Reading the interface between an antibody Fv and a UPF0102 protein

Our starting design is an antibody Fv of 236 residues, modelled against the strands and neighbouring helices and loops of its target, UPF0102 protein DGT23_06025 from Actinomycetota. Every structure and outcome here is a computed prediction, not a laboratory measurement.

Target sequence: MTKVGQALGQWGEDIAAKYLVEQGMVILDRNWRTPSGEIDIIARDVNAVIFCEVKTRRGTAFGDGRESVVGAKSRRLRMLATQWLALSGIRPRTVRFDVVCVLVGGGVAPEVSHVRDAF

Starting design: VH: QVQLQQSGPRLVRPSQTLSLTCAISGDSISSGISYWSWIRQSPSRGLEWLGRTLVAGFGINDYAVSVKSRITVNPDTSRNQFTLQLNSVTPEDTALYYCAREDILVYPHGGTFDYWGQGTLVTVSS VL: QSALTQPASVSGSPGQSITISCTGTSSDVGGYGRVSWYQQHPDKAPKVLLYEDSKRPSGVSSRFSGSKSGNTASLTISGLQAEDQADYHCSSRTWGQTWVFGGGTKLTVL

The two are predicted to dock like this:
């Protein structure tokens, strides 16, 4: 990943985290990394713990949240979530997996699309 | 500007409870984007993270294994402050105690302490 | 012992570059942890210099740079100045929900 691509991804994740807080969620962790993968954002929404994937894209406003949901990726993210919960000692009533898509079109205001329970 | 102001007794007898308070100005303890930590420093051990709390109606606490059985970190949202209570202290708990902020929007991985209190030297002695 | 190993002291002359090491394990520095560096002048609280191994907060001089290789992180201070004389601490997240610090390094500017 280029320096420009890494900076764009981090900027998009920062926007997503701010968006989730504006929606009333509490950020519990970010960029939690293990040998088997990484979780972008972990948040609390009332009594649910949300494991959130962030996608950052340039330009257009289509094709966003569903393109990240495939069987193998979903299974890996659920395994990572189980590991995080075990280490944190949190036993939430509900676990949810969301996607936040951030579109940056070169303008001032990026567009955020939040797909709850995306996989 | 965020400022953290510490208070509490500086002499505690062995077996008693060490209790310190950290008052926050320029930020809200209940913002939902910051963890509030206690860290101590001694010549023999250096800096040592003790624990943290996150407030947004659902209190989340994480504690270091070495003190987990004796420590409590309590937020007080009405006074915009948080406390450290460390039970059953021994002379090994003598240290300079700091409170500190971790902003997880700016520093996403935790353990990056951007604002610190002035420090409180606590001596545990008979 | 602290969980992360730093040299007890280092020294350098004004204008030189120095490097301070911070060695951990594959469970923290070497794999899963992100390393932060703090500068601490006498009688003052630590101040963050670097986070996420090499990123600088706003207002921190580009003379401070960080790197990581294997289980060892490094803080490099270029163009040493008298005001750089201080204690320097590293920290890392463990792969669990805990954080550890190095023992600290006293930098003397000769």
């Amino acid at each position: 990943m280029t320096k420009v691509g890494q900076a764009l991804g981090q900027w998009g994740e920062d926007i997503a985290a701010k968006y989730l807080v504006e929606q009333g969620m509490v950020i519990l962790d970010r960029n939690w990394r293990t040998p088997s993968g990484e979780i972008d954002i972990i948040a609390r929404d009332v009594n649910a713990v949300i494991f959130c994937e962030v996608k950052t894209r340039r330009g257009t406003a289509f094709g966003d949240g569903r393109e990240s949901v495939v069987g193998a990726k979903s299974r890996r993210l659920r395994m990572l979530a189980t590991q995080w919960l075990a280490l944190s000692g949190i036993r939430p009533r509900t676990v949810r997996f969301d996607v936040v898509c951030v579109l940056v079109g070169g303008g001032v205001a990026p567009e955020v699309s939040h797909v709850r329970d995306a996989f | 500007q965020v400022q953290l102001q510490q208070s509490g007794p500086r002499l505690v007898r062995p077996s008693q409870t060490l209790s310190l308070t950290c008052a926050i100005s320029g930020d809200s303890i209940s913002s939902g984007i910051s963890y509030w930590s206690w860290i101590r420093q001694s010549p023999s051990r250096g800096l040592e993270w003790l624990g943290r709390t996150l407030v947004a109606g659902f209190g989340i606490n994480d504690y270091a294994v070495s003190v987990k059985s004796r420590i409590t970190v309590n937020p007080d949202t009405s006074r915009n402050q948080f406390t450290l209570q460390l039970n059953s202290v021994t002379p090994e708990d003598t240290a300079l105690y700091y409170c500190a902020r971790e902003d997880i929007l700016v520093y996403p991985h935790g353990g990056t302490f951007d604002y610190w209190g002035q420090g409180t030297l606590v001596t545990v002695s008979s | 012992q602290s969980a992360l190993t730093q040299p007890a002291s280092v020294s350098g002359s004004p204008g030189q570059s120095i490097t301070i090491s911070c060695t951990g394990t594959s469970s923290d520095v070497g794999g899963y942890g992100r390393v932060s560096w703090y500068q601490q002048h006498p009688d003052k609280a630590p101040k963050v210099l670097l986070y996420e191994d090499s990123k600088r907060p706003s207002g921190v001089s580009s003379r401070f740079s960080g790197s990581k290789s294997g289980n060892t992180a490094s803080l490099t201070i270029s163009g040493l100045q008298a005001e750089d004389q201080a204690d320097y601490h590293c920290s890392s997240r463990t792969w669990g929900q805990t954080w550890v610090f190095g023992g600290g390094t006293k930098l003397t500017v000769l």

Numbering runs sequentially along each chain, without an antibody scheme. The heavy-chain loops lie along the target's strand from V26 to N31, with Y35 hydrogen bonding to the backbone of target L28 and L105 reaching the helix at target A17 and K18. Light-chain Y32 and W95 sit around target T34, and light-chain R93 pairs with target D29. Each round makes a mutation in the best design so far, which we call the parent.

We begin with heavy-chain A56, in CDR-H2, which rests against target V26. Is the A56P variant better, worse, or the same as the parent for binding?

Prediction: Worse. The variant has no reliable pose, so we cannot read its contacts. Proline restricts the backbone and removes an amide hydrogen, either of which may disturb this loop. We keep alanine.

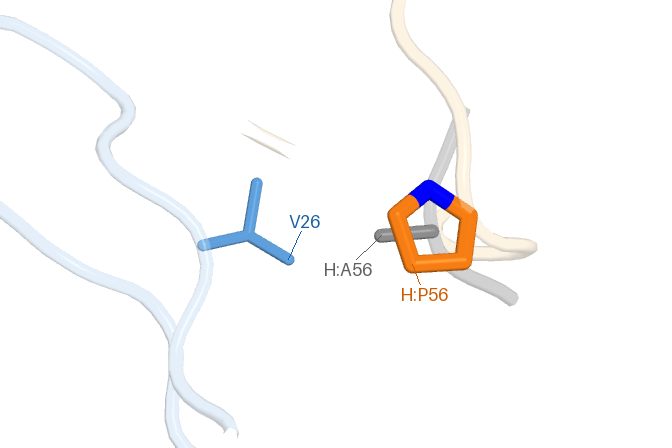
Heavy-chain A56P beside target V26, with the old side chain in gray, the new one in orange and the target in blue. These views use one predicted model apiece and draw its polar contacts as dashes; the text goes by what most predictions agree on, which may be fewer bonds.

Further along that loop, heavy-chain F58 lies against target R44. What does F58L do to binding?

Prediction: It leaves modelled binding about unchanged. Leucine also meets target R44, so in this parent a smaller hydrophobic side chain seems able to stand in for the ring. The mutation is not carried forward.

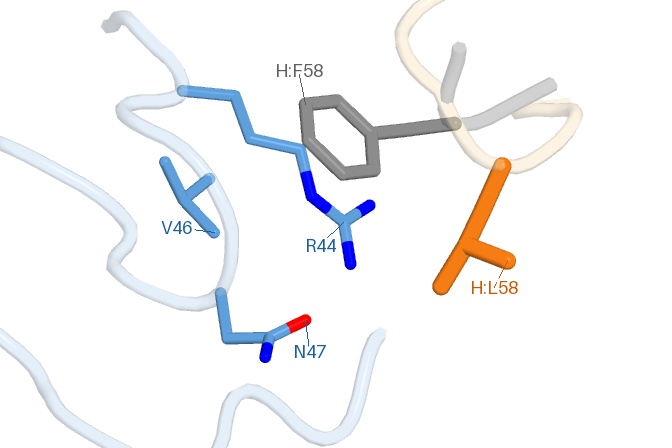
Heavy-chain F58L with target R44, V46 and N47.

In CDR-H1, heavy-chain I33 touches V21 on a target helix. How should the I33T variant rank against the parent?

Prediction: Above it. Threonine makes no lasting contact with the target, so the contacts do not explain the gain. Perhaps a smaller, more polar side chain lets the loop settle differently. I33T joins the parent.

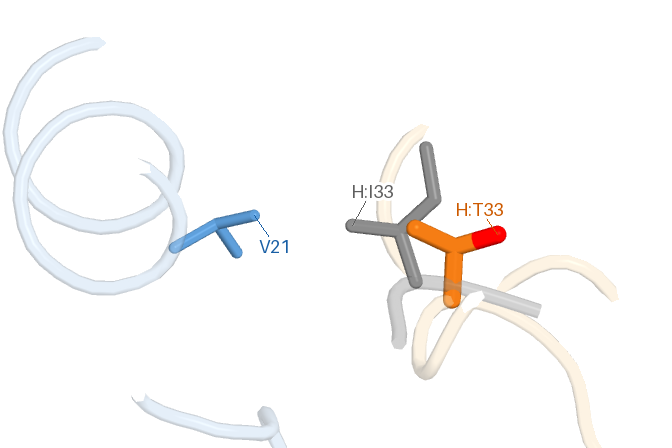
Heavy-chain I33T with target V21.

Heavy-chain I104, in CDR-H3, leans on target I27 while its backbone hydrogen bonds to target R30. Does the I104E variant gain or lose affinity?

Prediction: It loses predicted affinity. Its placement on the target is uncertain. A likely cost is that glutamate must shed water to sit against a nonpolar side chain, which offers its charge nothing in return. Isoleucine stays.

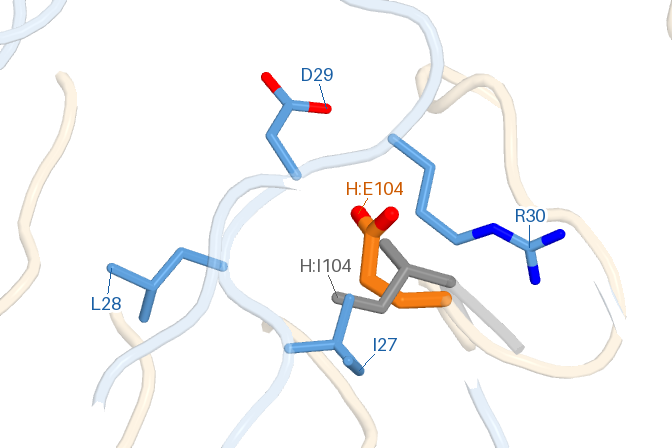
Heavy-chain I104E with target I27, L28, D29 and R30.

In the current parent, light-chain W95 of CDR-L3 covers target T34 and P35, and its backbone hydrogen bonds to target W32. Is the W95Y version a better binder?

Prediction: No, the two are computed to be on par. Tyrosine still covers target T34 and P35, though the hydrogen bond is absent, and heavy-chain L105 picks up target V21. The indole ring itself appears unnecessary, but with no gain we retain W95.

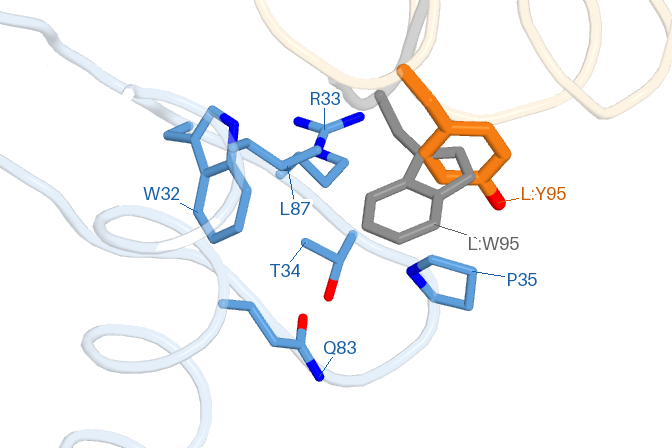
Light-chain W95Y with target W32, T34, P35 and L87.

Return to heavy-chain F58, which touches both R44 and I90 of the target now that the parent carries I33T. Does F58L raise, lower, or preserve binding here?

Prediction: It lowers expected binding sharply. No dependable pose emerges, although the same mutation is neutral in the starting design. One reading is that the ring now spans a wider patch than leucine can cover. Tolerance in one parent need not transfer to another, and we keep F58.

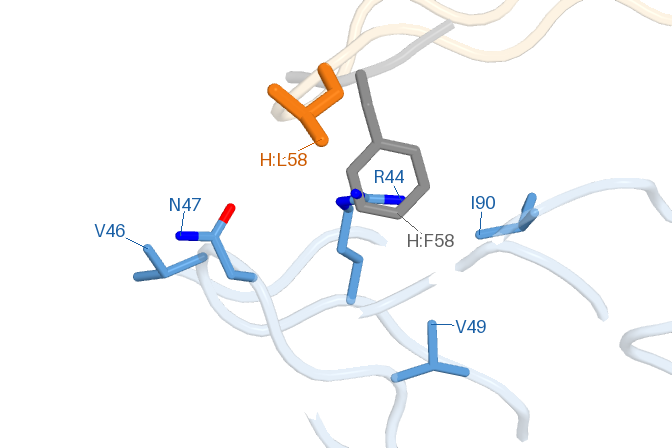
Heavy-chain F58L with target R44, N47, V49 and I90.

Light-chain Q97, in CDR-L3, sits against L87 on a target helix. Is the Q97L variant better, worse, or the same as the parent?

Prediction: Better. Leucine keeps the contact with target L87 and adds W32, W84 and S88. This patch is largely hydrophobic, so it plausibly suits leucine better than a polar amide. Q97L is carried forward.

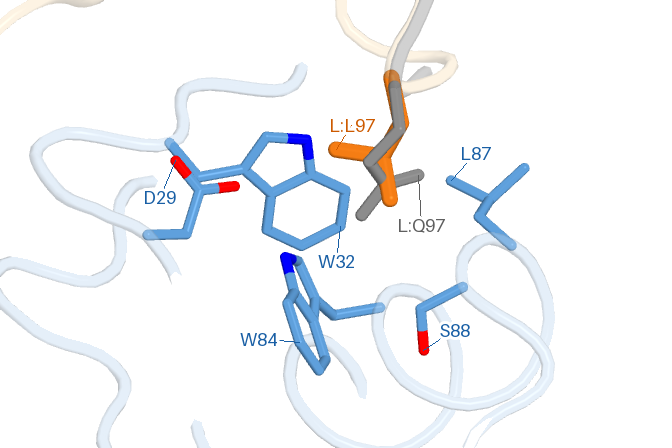
Light-chain Q97L with target W32, W84, L87 and S88.

Back in CDR-H2, heavy-chain I60 contacts target L28 and I90. What does I60R do to binding?

Prediction: Computed binding is essentially unchanged. Arginine gives up target L28, stays against I90, and reaches S88, hydrogen bonding to its backbone. The new polar contact may offset the lost hydrophobic one. The parent keeps I60.

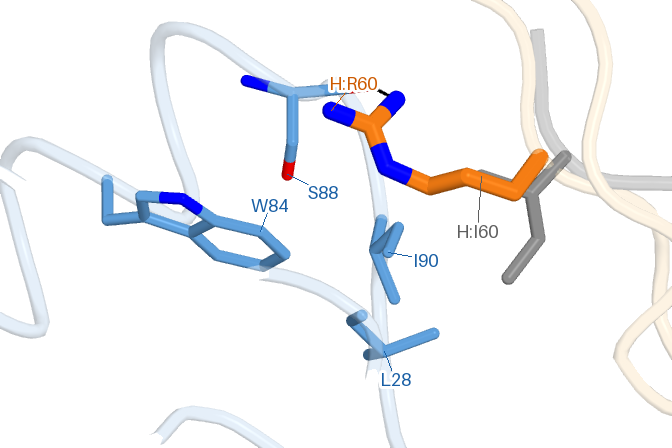
Heavy-chain I60R with target L28, S88 and I90.

Heavy-chain L54, also in CDR-H2, rests on target L28. Where should the L54Q variant rank against the parent?

Prediction: Above it. Glutamine hydrogen bonds to the backbone of target I27, and its neighbours adjust. Heavy-chain G32 forms a backbone-to-backbone hydrogen bond with target I27, the backbone of heavy-chain G57 bonds to target R44, and heavy-chain F58 takes up target L28 as heavy-chain I60 leaves it. A strand with hydrophobic side chains still has a polar backbone, and satisfying it probably helps here. We adopt L54Q.

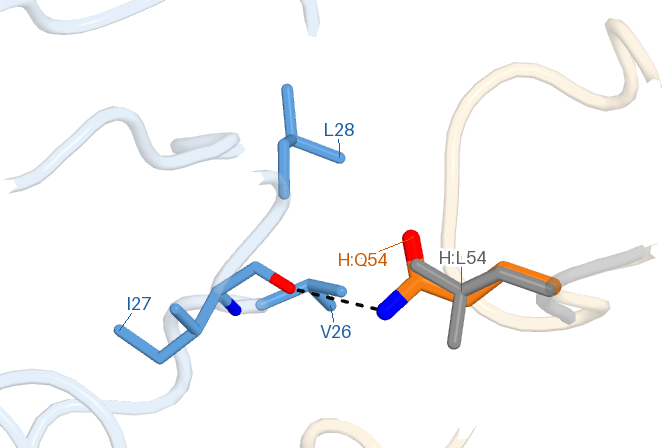
Heavy-chain L54Q with target V26, I27 and L28.

Light-chain R93, in CDR-L3, forms a salt bridge with target D29. Does the R93E variant gain or lose affinity?

Prediction: It loses a great deal of predicted affinity. The Fv can no longer be placed with confidence. Glutamate would bring a negative charge up to the target's aspartate, presumably turning attraction into repulsion. R93 stays.

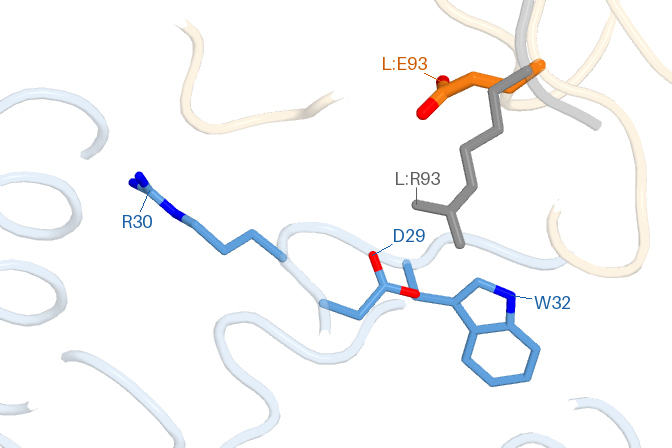
Light-chain R93E, laid onto the parent's pose, with target D29, R30 and W32.

Heavy-chain G32, in CDR-H1, meets the target through its backbone-to-backbone hydrogen bond with I27. Is the G32R version a better binder than the parent?

Prediction: Yes, it is expected to bind better. Arginine preserves that bond, lies along target V21, G24 and V26, and hydrogen bonds to the backbone of G24. Elsewhere, heavy-chain Y35 gains packing against target L28, and light-chain W95 against target Q83 and L87. Target R30 loses its packing with heavy-chain I104 and its bond to the backbone of heavy-chain L105. The long side chain seems to cover surface that glycine cannot reach, outweighing those losses. G32R enters the parent.

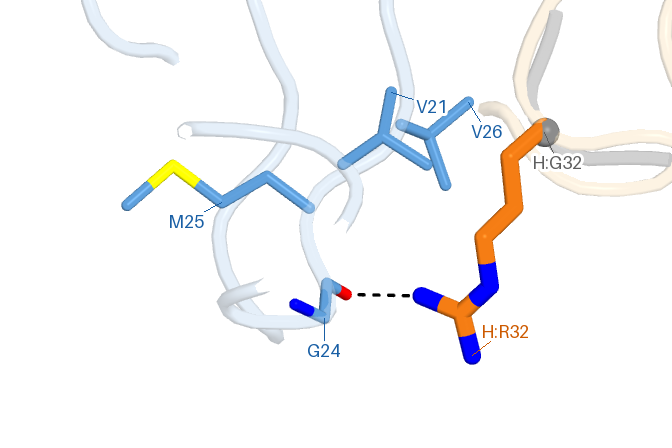
Heavy-chain G32R with target V21, G24, M25 and V26.

Heavy-chain R52, in CDR-H2, has no persistent contact with the target. Does R52G raise, lower, or preserve binding?

Prediction: It lowers modelled binding. Glycine makes no lasting contact either, but heavy-chain Y35 loses both its hydrogen bond and its packing with target L28. Light-chain W95 also leaves target Q83, while heavy-chain I104 regains target R30. Arginine may therefore work indirectly, bracing residues that do touch the target. We keep it.

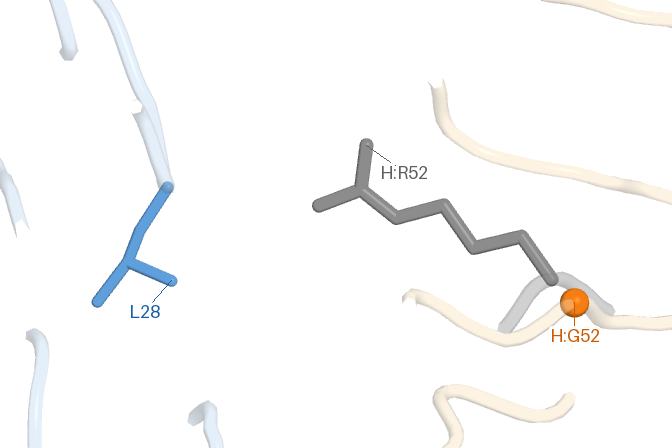
Heavy-chain R52G with target L28.

Light-chain W95 now touches target T34, P35, Q83 and L87, with its backbone still bonded to target W32. Is the W95S variant better, worse, or the same as the parent?

Prediction: About the same. Serine only grazes target W32 and L87, so the contacts do not account for this tolerance. Taken with W95Y, the result suggests that this side chain contributes less than its footprint implies. The parent is unchanged.

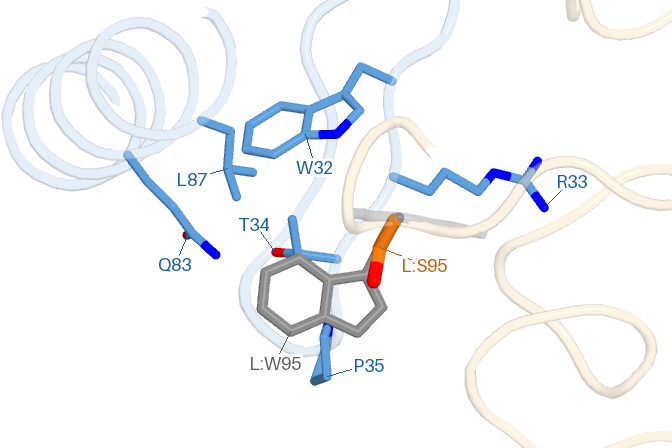
Light-chain W95S with target W32, T34, P35, Q83 and L87.

In the parent carrying heavy-chain G32R, light-chain R93 bridges to target D29 and also hydrogen bonds to the backbone of target R30. What does R93E do to binding in this setting?

Prediction: It severely impairs predicted binding. Again there is no trustworthy pose. Repulsion from target D29 remains the likely cause, and the added contacts in CDR-H1 apparently cannot compensate. We retain R93.

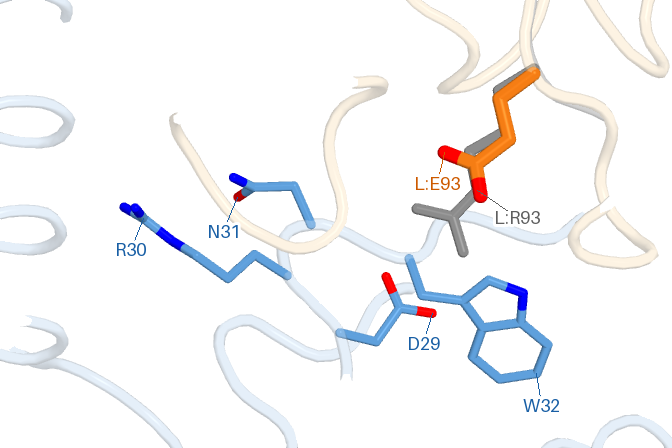
Light-chain R93E, laid onto the parent's pose, with target D29, R30, N31 and W32.

The best design of the series carries heavy-chain G32R, I33T and L54Q with light-chain Q97L. It ranks far above the starting design in predicted binding, and its interface is modelled with confidence.

Final design: VH: QVQLQQSGPRLVRPSQTLSLTCAISGDSISSRTSYWSWIRQSPSRGLEWLGRTQVAGFGINDYAVSVKSRITVNPDTSRNQFTLQLNSVTPEDTALYYCAREDILVYPHGGTFDYWGQGTLVTVSS VL: QSALTQPASVSGSPGQSITISCTGTSSDVGGYGRVSWYQQHPDKAPKVLLYEDSKRPSGVSSRFSGSKSGNTASLTISGLQAEDQADYHCSSRTWGLTWVFGGGTKLTVL

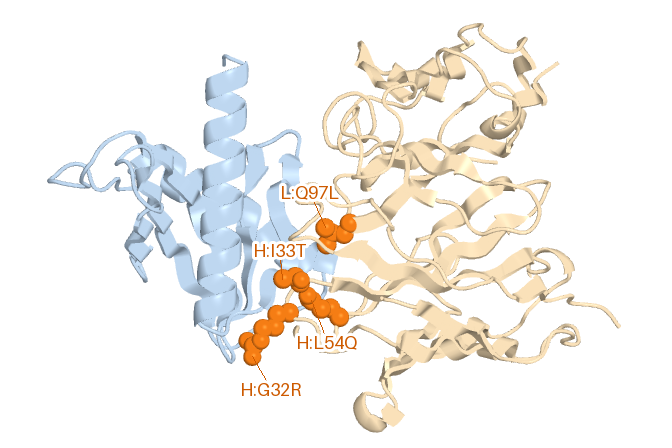
The whole final complex, with the target in pale blue, the Fv in pale orange and the side chains that differ from the start as orange spheres.

So what does this target want from a binder? The predictions favor hydrogen-bond partners for its backbone from G24 to L28, supplied by the long side chain of heavy-chain R32 and by heavy-chain Y35 and Q54, with threonine preferred to isoleucine at heavy-chain 33. They favor a positive charge at light-chain 93 facing target D29. Around these polar contacts they favor hydrophobic ones: leucine at light-chain 97 against target W84 and L87, isoleucine at heavy-chain 104 against target I27, and an aromatic ring at heavy-chain 58 across target L28, R44 and I90.

Light-chain 95 and heavy-chain 60 appear more forgiving, at least for the substitutions tried. The predictions advise against glutamate at light-chain 93 or heavy-chain 104, proline at heavy-chain 56, shrinking heavy-chain F58 to leucine once it reaches target I90, and stripping the side chain from heavy-chain R52, which seems to support the interface from behind.